# Mutations in an antibody Fv against Corynebacterium peptidase M23

This site on peptidase M23 from Corynebacterium poses a mixed chemical problem. A binder must cover small and nonpolar residues on strands, follow proline-containing loops, and accommodate a helical stretch bearing lysines and a glutamate. All structures and binding outcomes described here were computed rather than measured.

Target sequence: MESANALSFYDAAKWVYQRRGKLSGAAETESWWLFAPASPEPGKGPIMINRKTNELEQFGSLPKEWKPRLEAFKKEGPTPLSIPEEFYGEPEDISL

Starting Fv: VH: QITLKESGPTLVKPTQTLTLTCTVSGFSLNLSYVHWIRQPPGKALEWLGVILLQGGTYYNAAFMSRLTITKDNSKNQVVLTMNNMDPVDTATYYCARSEFPSWYFDYWGQGTLVTVSS VL: DIQMTQSPSSLSASVGDRVTITCKASQDIYYKLAWYQQKPGKAPKLLIYDADSRHTGVPDRFSGSGYGTDFTFTISSLQPEDIATYFCQQDGAFPLTFGQGTKLEIK

This is the structural model for those sequences.
């Protein structure tokens, strides 16, 4: 049974913001939202939300676990999205 | 076809301001980052900074007092301004792309040699 | 800033030889390491990203490995067209930094 209520991008961004803090970028495809935190954790995969299931996915530090997902995302033709100002942050000095 | 091309003056006198334009094609400045990197003759590449997706910047601290990077998404242009040029700033200047969310450079411009001398 | 140290600074090898270049980071950068080829008078060209992933169109003879601080780039069988300078770049922290390069020549 498909969900009748799609999660909005604003609510998706808010959800990721509440878990990870400020966001420095986002893009969407039909199936996914992808977010970059302003203070990324080196070795961690991307932060993504599946738009069909409304599930937040965060991958571990092994690129082989998340690289195929990132390639699939790129093939879907991502559209950039502006982060709402209240959730936006410029990339900080990156901690590994 | 993804391309980047640097344009601007090739000779600048000491103390003058350098302005270089990177013109891009085949990708969106809304999703991809554009960086400026330079290479002094016979030396290692030096990263100067990046223009971020929503218009902010991050500069290498060694250069940040002299750098401004701006972009115009509608013109597909990213502009580097570097004040108070010195002969040690003689280098080939590149613009290069990284794709969100990564910071390695998959496409580079051909580079432009900027000579700073009297 | 994370310093990237390459070894050797130059080397000569024969066509068909296995060539190995190393890159050491001053801090743990996990897998966040790329390798580039730069021919004289040309812009760098991406070969390897994320330590061990070949960029599109890069021949199989080019490979990378490593995790943490110690990384290795290998050309399994050197070809005449591989004359270039090779260098690493870390993308784990700003400022992004490059190794000094390894100049590769054919004997």
């Amino acid at each position: 049974m498909e969900s009748a209520n799609a999660l909005s991008f604003y609510d998706a961004a808010k959800w990721v913001y509440q878990r990870r803090g400020k966001l420095s970028g986002a893009a969407e495809t039909e199936s996914w939202w992808l977010f970059a935190p302003a203070s990324p954790e080196p070795g961690k995969g991307p932060i993504m939300i599946n738009r069909k299931t409304n599930e937040l996915e965060q991958f571990g530090s092994l690129p082989k676990e998340w690289k195929p997902r990132l390639e699939a995302f790129k093939k879907e033709g991502p559209t950039p999205l502006s982060i709402p100002e209240e959730f936006y942050g410029e990339p900080e000095d990156i901690s590994l | 076809q993804i391309t980047l091309k640097e344009s601007g003056p090739t000779l600048v006198k000491p103390t003058q301001t350098l302005t270089l334009t990177c013109t891009v094609s085949g990708f969106s400045l809304n999703l991809s980052y554009v960086h400026w990197i330079r290479q002094p003759p016979g030396k290692a590449l030096e990263w100067l900074g990046v223009i971020l997706l929503q218009g902010g910047t991050y500069y290498n601290a060694a250069f940040m007092s002299r750098l401004t990077i701006t972009k115009d998404n509608s013109k597909n242009q990213v502009v580097l301004t570097m004040n108070n040029m010195d002969p040690v700033d003689t280098a080939t200047y590149y613009c290069a792309r990284s794709e969100f969310p990564s910071w390695y450079f998959d496409y580079w411009g051909q580079g432009t040699l900027v000579t700073v001398s009297s | 800033d994370i310093q990237m140290t390459q070894s050797p600074s130059s080397l000569s090898a024969s066509v068909g030889d296995r060539v190995t270049i190393t890159c050491k980071a001053s801090q743990d950068i996990y897998y966040k390491l790329a390798w580039y080829q730069q021919k004289p008078g040309k812009a760098p060209k991406l070969l390897i990203y994320d330590a061990d992933s070949r960029h599109t169109g890069v021949p199989d003879r080019f490979s990378g490995s490593g995790y943490g601080t110690d990384f290795t780039f290998t050309i399994s069988s050197l070809q005449p067209e591989d004359i270039a300078t090779y260098f690493c770049q870390q993308d784990g922290a700003f400022p992004l930094t490059f190794g000094q390069g390894t100049k590769l020549e054919i004997k």

Numbering is sequential along each chain. Antibody residues are marked heavy-chain or light-chain, and all others belong to the target. In the starting model, heavy-chain Phe100 lay against the strands, the first two heavy-chain CDRs met the loops, and light-chain Tyr31 and Asp50 faced the helical stretch.

1. The first candidate combined heavy-chain L31K and L52I. Heavy-chain Leu31, in CDR-H1, rested on Pro78 and Pro80, while heavy-chain Leu52, in CDR-H2, grazed Tyr88. The result was a large predicted loss against the starting design, with no reliable pose. Lysine may have been a poor partner for nonpolar proline rings, although the two mutations could not be separated.

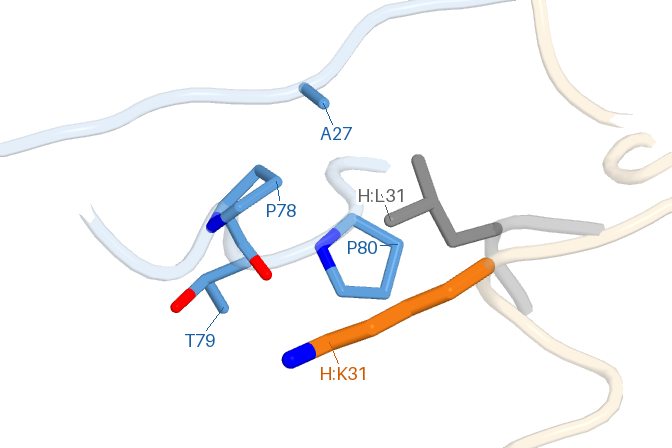
Heavy-chain L31K overlaid on the earlier pose, with the old side chain gray, the new one orange, and target Ala27, Pro78, Thr79 and Pro80 blue. Dashes in these pictures mark polar contacts in a single prediction; the text counts only contacts that most of the models share.

2. Again from the starting design, heavy-chain L52K was paired with light-chain K32T in CDR-L1. The leucine only brushed Tyr88, and the lysine had no consistent target partner. Predicted binding was weaker, and the Fv could not be placed with confidence. Such sparse original contacts did not explain the loss, and neither mutation was kept.

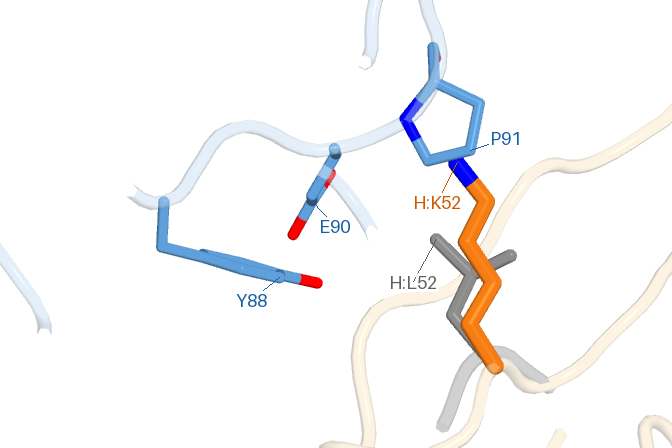
Heavy-chain L52K overlaid on the earlier pose, near target Tyr88, Glu90 and Pro91.

3. Heavy-chain L53P, in CDR-H2, came with light-chain Y31D, in CDR-L1. The leucine had marginal contact with Gly25, and the tyrosine lay against Pro63 and Trp66. The pair gave a large predicted gain and became the best design so far. In a shifted pose, the aspartate formed a salt bridge with Lys67, though close to the like-charged Glu71. Heavy-chain Leu31 traded Pro78 for Leu81 and Ser82, and heavy-chain Tyr58 gained a hydrogen bond to the Pro91 backbone, while heavy-chain Asn30 and Gln54 left Pro80 and Ser82, respectively. The proline had no persistent target contact, so any contribution was probably indirect, perhaps through restricting its loop's shape.

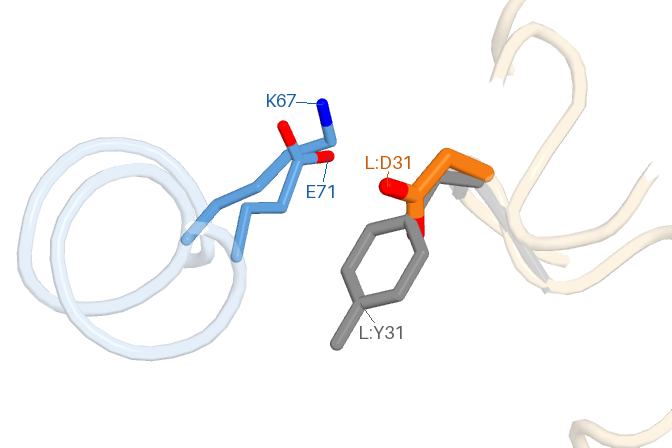
Light-chain Y31D beside target Lys67 and Glu71, with the old binder overlaid on the new pose.

4. Light-chain D31Y restored the tyrosine, removing the aspartate that paired with Lys67 near Glu71. Predicted binding was much stronger, and this became the best design so far. The tyrosine covered Pro63, Trp66 and Lys67. Heavy-chain Phe100 also picked up Phe35 and Leu96, and heavy-chain Pro101 reached Lys74. An aromatic ring probably suited the proline, tryptophan and lysine methylenes while avoiding repulsion from Glu71. Only heavy-chain L53P now differed from the start, so the gain over that design belonged to the proline, which was carried forward.

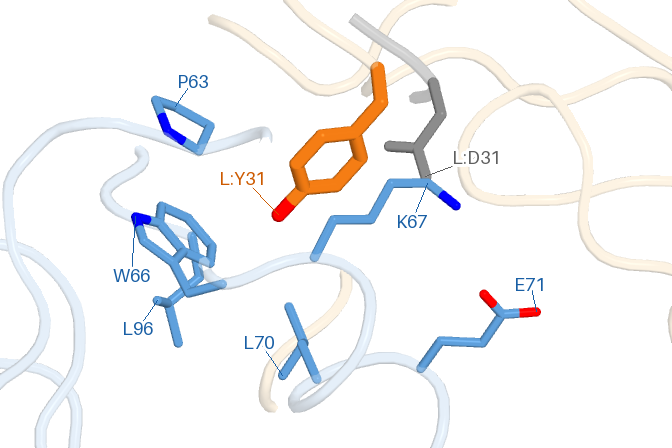
Light-chain D31Y among target Pro63, Trp66, Lys67 and Glu71.

5. Heavy-chain F100R and Y104H both changed CDR-H3. The phenylalanine covered Gly25, Ala26, Ala27, Leu34, Phe35, Ala36 and Leu96, and the tyrosine hydrogen-bonded to Lys74. The pair was predicted to be severely damaging, and no dependable pose emerged. Burying arginine's charge against that nonpolar patch was a likely cost, but the histidine might also have failed to reach Lys74.

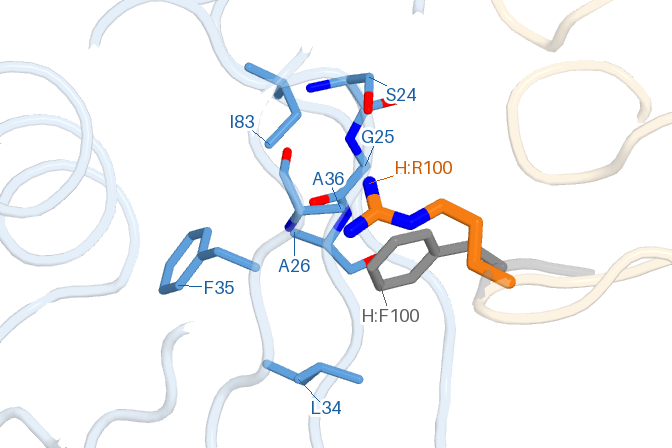
Heavy-chain F100R overlaid on the earlier pose, near target Gly25, Ala26, Leu34, Phe35 and Ala36.

6. Heavy-chain Y58N replaced the CDR-H2 tyrosine that lay against Pro91 and hydrogen-bonded to its backbone. A large predicted loss followed. Asparagine kept a hydrogen bond to that backbone but lost the packing. Heavy-chain Leu31 left Leu81 and Ser82, and heavy-chain Glu99 left Pro80, although heavy-chain Gln54 gained contacts with Ser82 and Ile83. The hydrogen bond alone was apparently insufficient at this position.

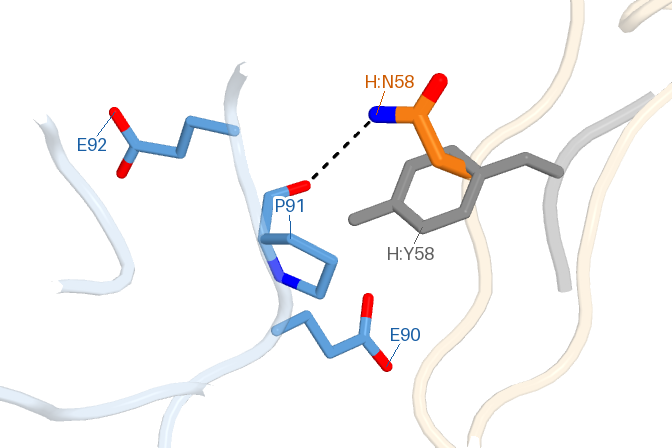
Heavy-chain Y58N beside target Glu90, Pro91 and Glu92.

7. Heavy-chain Y58L exchanged the same tyrosine on Pro91 for an aliphatic side chain. This was predicted to be neutral, and the best design so far retained tyrosine. Leucine only grazed Pro91, but heavy-chain Leu52 reached Glu90, and heavy-chain Gln54 met Ser82 and hydrogen-bonded to the Ile83 backbone. Those glutamine contacts had also appeared with asparagine, so they could hardly explain the tolerance alone. Nonpolar bulk may have helped seat the loop, making the bond to Pro91 dispensable.

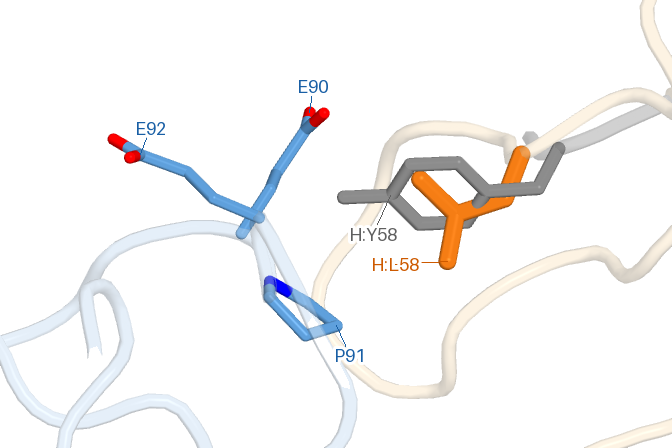
Heavy-chain Y58L beside target Glu90, Pro91 and Glu92.

8. Heavy-chain Q54E and W103Y altered a CDR-H2 glutamine resting on Tyr88 and a CDR-H3 tryptophan resting on Ile94. Predicted binding was far weaker, and the pose was uncertain. A new negative charge may have been unwelcome near the acidic loop containing Glu90, or the smaller ring may have covered Ile94 less well. Neither mutation was tried alone.

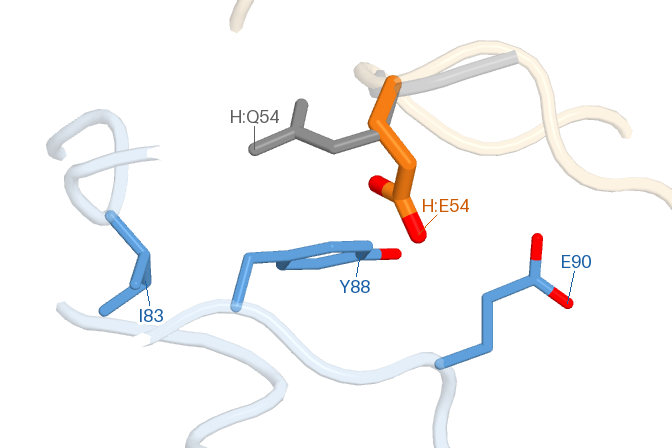
Heavy-chain Q54E overlaid on the earlier pose, near target Ile83, Tyr88 and Glu90.

9. Heavy-chain L31Y was combined with heavy-chain Y104D. The leucine lay along Pro80, Leu81 and Ser82, and the original tyrosine hydrogen-bonded to Lys74. This candidate was predicted to be strongly deleterious and could not be positioned reliably. Although aspartate can pair with lysine, it may have been too short here, and a ring may have fitted poorly in the leucine's place.

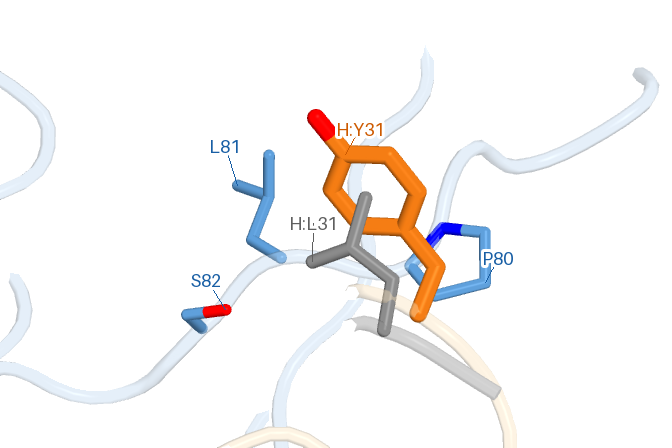
Heavy-chain L31Y beside target Pro80, Leu81 and Ser82.

10. Heavy-chain E99M removed the charge of a CDR-H3 glutamate that touched Pro80. The outcome was a predicted loss. Methionine touched Pro80 as well, so the contacts offered no explanation. Attraction to Lys74 might have mattered, since the glutamate had formed a salt bridge with it in the starting model, but that bridge was absent from the best design so far.

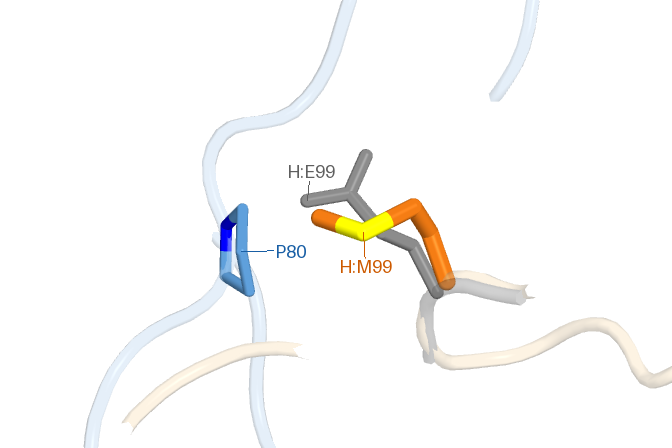
Heavy-chain E99M beside target Pro80.

11. Heavy-chain L31W put an indole where leucine met Pro80, Leu81 and Ser82. Predicted binding was much weaker, with no trustworthy pose. This single mutation showed that the position itself was sensitive. Because tryptophan is also hydrophobic, size or shape was the more likely problem.

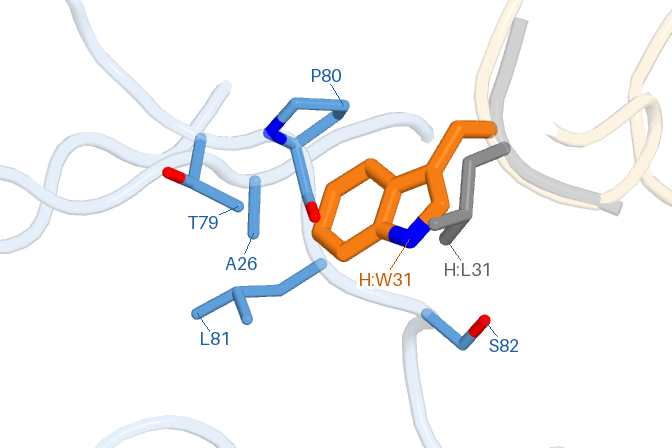
Heavy-chain L31W overlaid on the earlier pose, near target Ala26, Thr79, Pro80, Leu81 and Ser82.

12. Heavy-chain F100S substituted serine for the ring spanning Gly25 to Ala27, Leu34 to Ala36, and Leu96. It was predicted to be highly damaging, and the placement of the Fv became uncertain. The small glycine and alanines probably left room for a broad nonpolar side chain, which serine could not supply. Arginine, tried earlier alongside another mutation, had offered size but brought a charge.

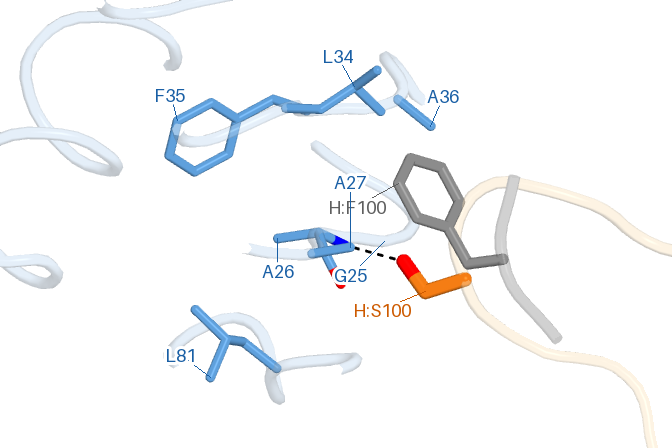
Heavy-chain F100S near target Gly25, Ala26, Ala27, Leu34, Phe35 and Ala36.

13. Heavy-chain Y58F accompanied light-chain D91N in CDR-L3. The tyrosine both packed against Pro91 and bonded to its backbone, whereas the aspartate just brushed Ile94. Together they produced a large predicted loss. Phenylalanine kept the packing without the hydrogen bond, and asparagine still brushed Ile94. Since leucine had been tolerated without that bond, the missing hydroxyl was not a sufficient explanation. The aspartate may have had a structural or electrostatic role, but this candidate did not isolate it.

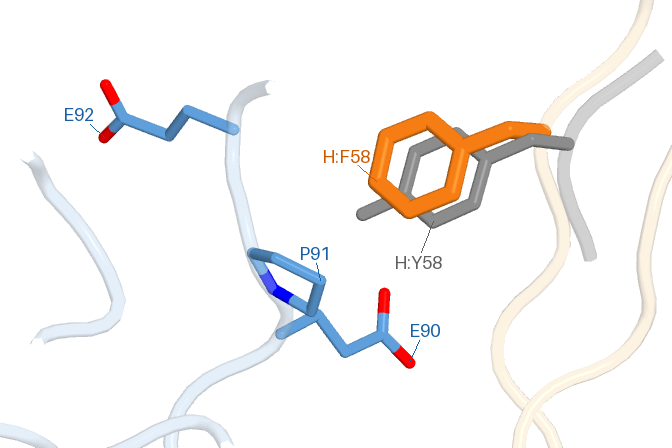
Heavy-chain Y58F beside target Glu90, Pro91 and Glu92.

14. Heavy-chain Y58G removed the whole side chain that engaged Pro91. The mutation was predicted to be strongly deleterious. The Fv adopted a different pose, with glycine scarcely reaching Pro91. This again suggested a need for bulk, although glycine could also have loosened the backbone.

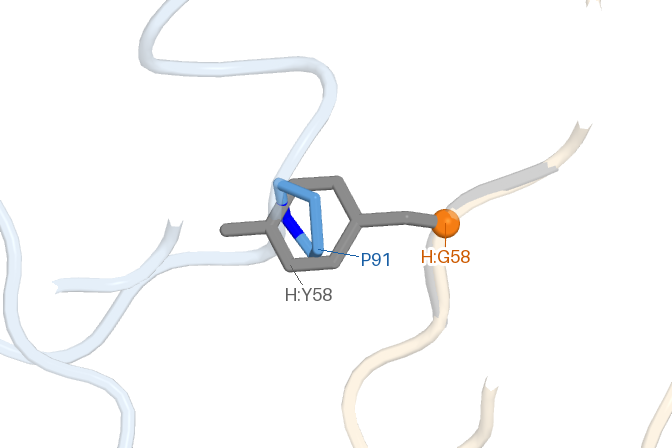
Heavy-chain Y58G beside target Pro91, with the old binder overlaid on the new pose.

15. Heavy-chain L31F and Y58S changed the leucine along Pro80 to Ser82 and the tyrosine on Pro91. Predicted binding was far weaker. The pose shifted, phenylalanine retained only Pro80, and serine made marginal contact with Pro91. Heavy-chain Gln54 gained Ser82 and Ile83, but heavy-chain Glu99 lost Pro80, heavy-chain Phe100 lost Leu96, and light-chain Tyr30 lost Pro63. Either a poorly fitting ring or an undersized serine could have been responsible, as both resembled earlier unfavorable mutations.

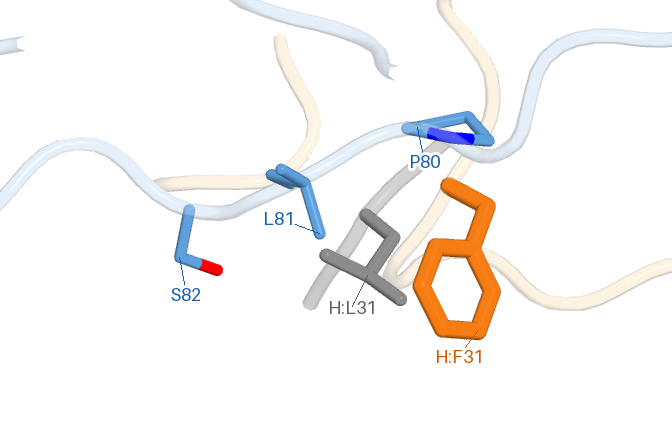
Heavy-chain L31F beside target Pro80, Leu81 and Ser82.

The best design overall was candidate 4, which differed from the start only by heavy-chain L53P. Its predicted binding was much stronger, and its interface was modelled with confidence.

Final Fv: VH: QITLKESGPTLVKPTQTLTLTCTVSGFSLNLSYVHWIRQPPGKALEWLGVILPQGGTYYNAAFMSRLTITKDNSKNQVVLTMNNMDPVDTATYYCARSEFPSWYFDYWGQGTLVTVSS VL: DIQMTQSPSSLSASVGDRVTITCKASQDIYYKLAWYQQKPGKAPKLLIYDADSRHTGVPDRFSGSGYGTDFTFTISSLQPEDIATYFCQQDGAFPLTFGQGTKLEIK

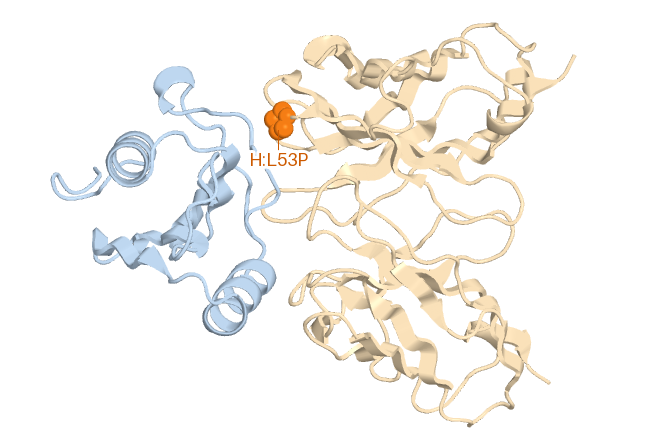
The whole final complex, with the target pale blue, the binder pale orange, and the heavy-chain L53P side chain as orange spheres.

The predictions favored a broad nonpolar ring, heavy-chain Phe100, over the target's strands, and a compact aliphatic residue, heavy-chain Leu31, along Pro80 to Ser82. They preferred tyrosine or leucine at heavy-chain position 58 near Pro91, glutamate over methionine at heavy-chain position 99, and tyrosine over aspartate at light-chain position 31. Proline was favored at heavy-chain position 53, probably for its effect on loop shape.

Around these positions, the best model placed heavy-chain Trp103 and light-chain Phe94 on Ile94. Heavy-chain Ser102 and Tyr104 hydrogen-bonded to Lys74, while light-chain Asp50 and Asp52 formed salt bridges with Lys74 and Lys67, respectively, though none of these residues was mutated alone. The clearest things to avoid, as predicted, were serine at heavy-chain position 100, tryptophan at heavy-chain position 31, and asparagine or glycine at heavy-chain position 58. Where the two were compared, well-fitted nonpolar bulk was favored over a short side chain offering a hydrogen bond or salt bridge.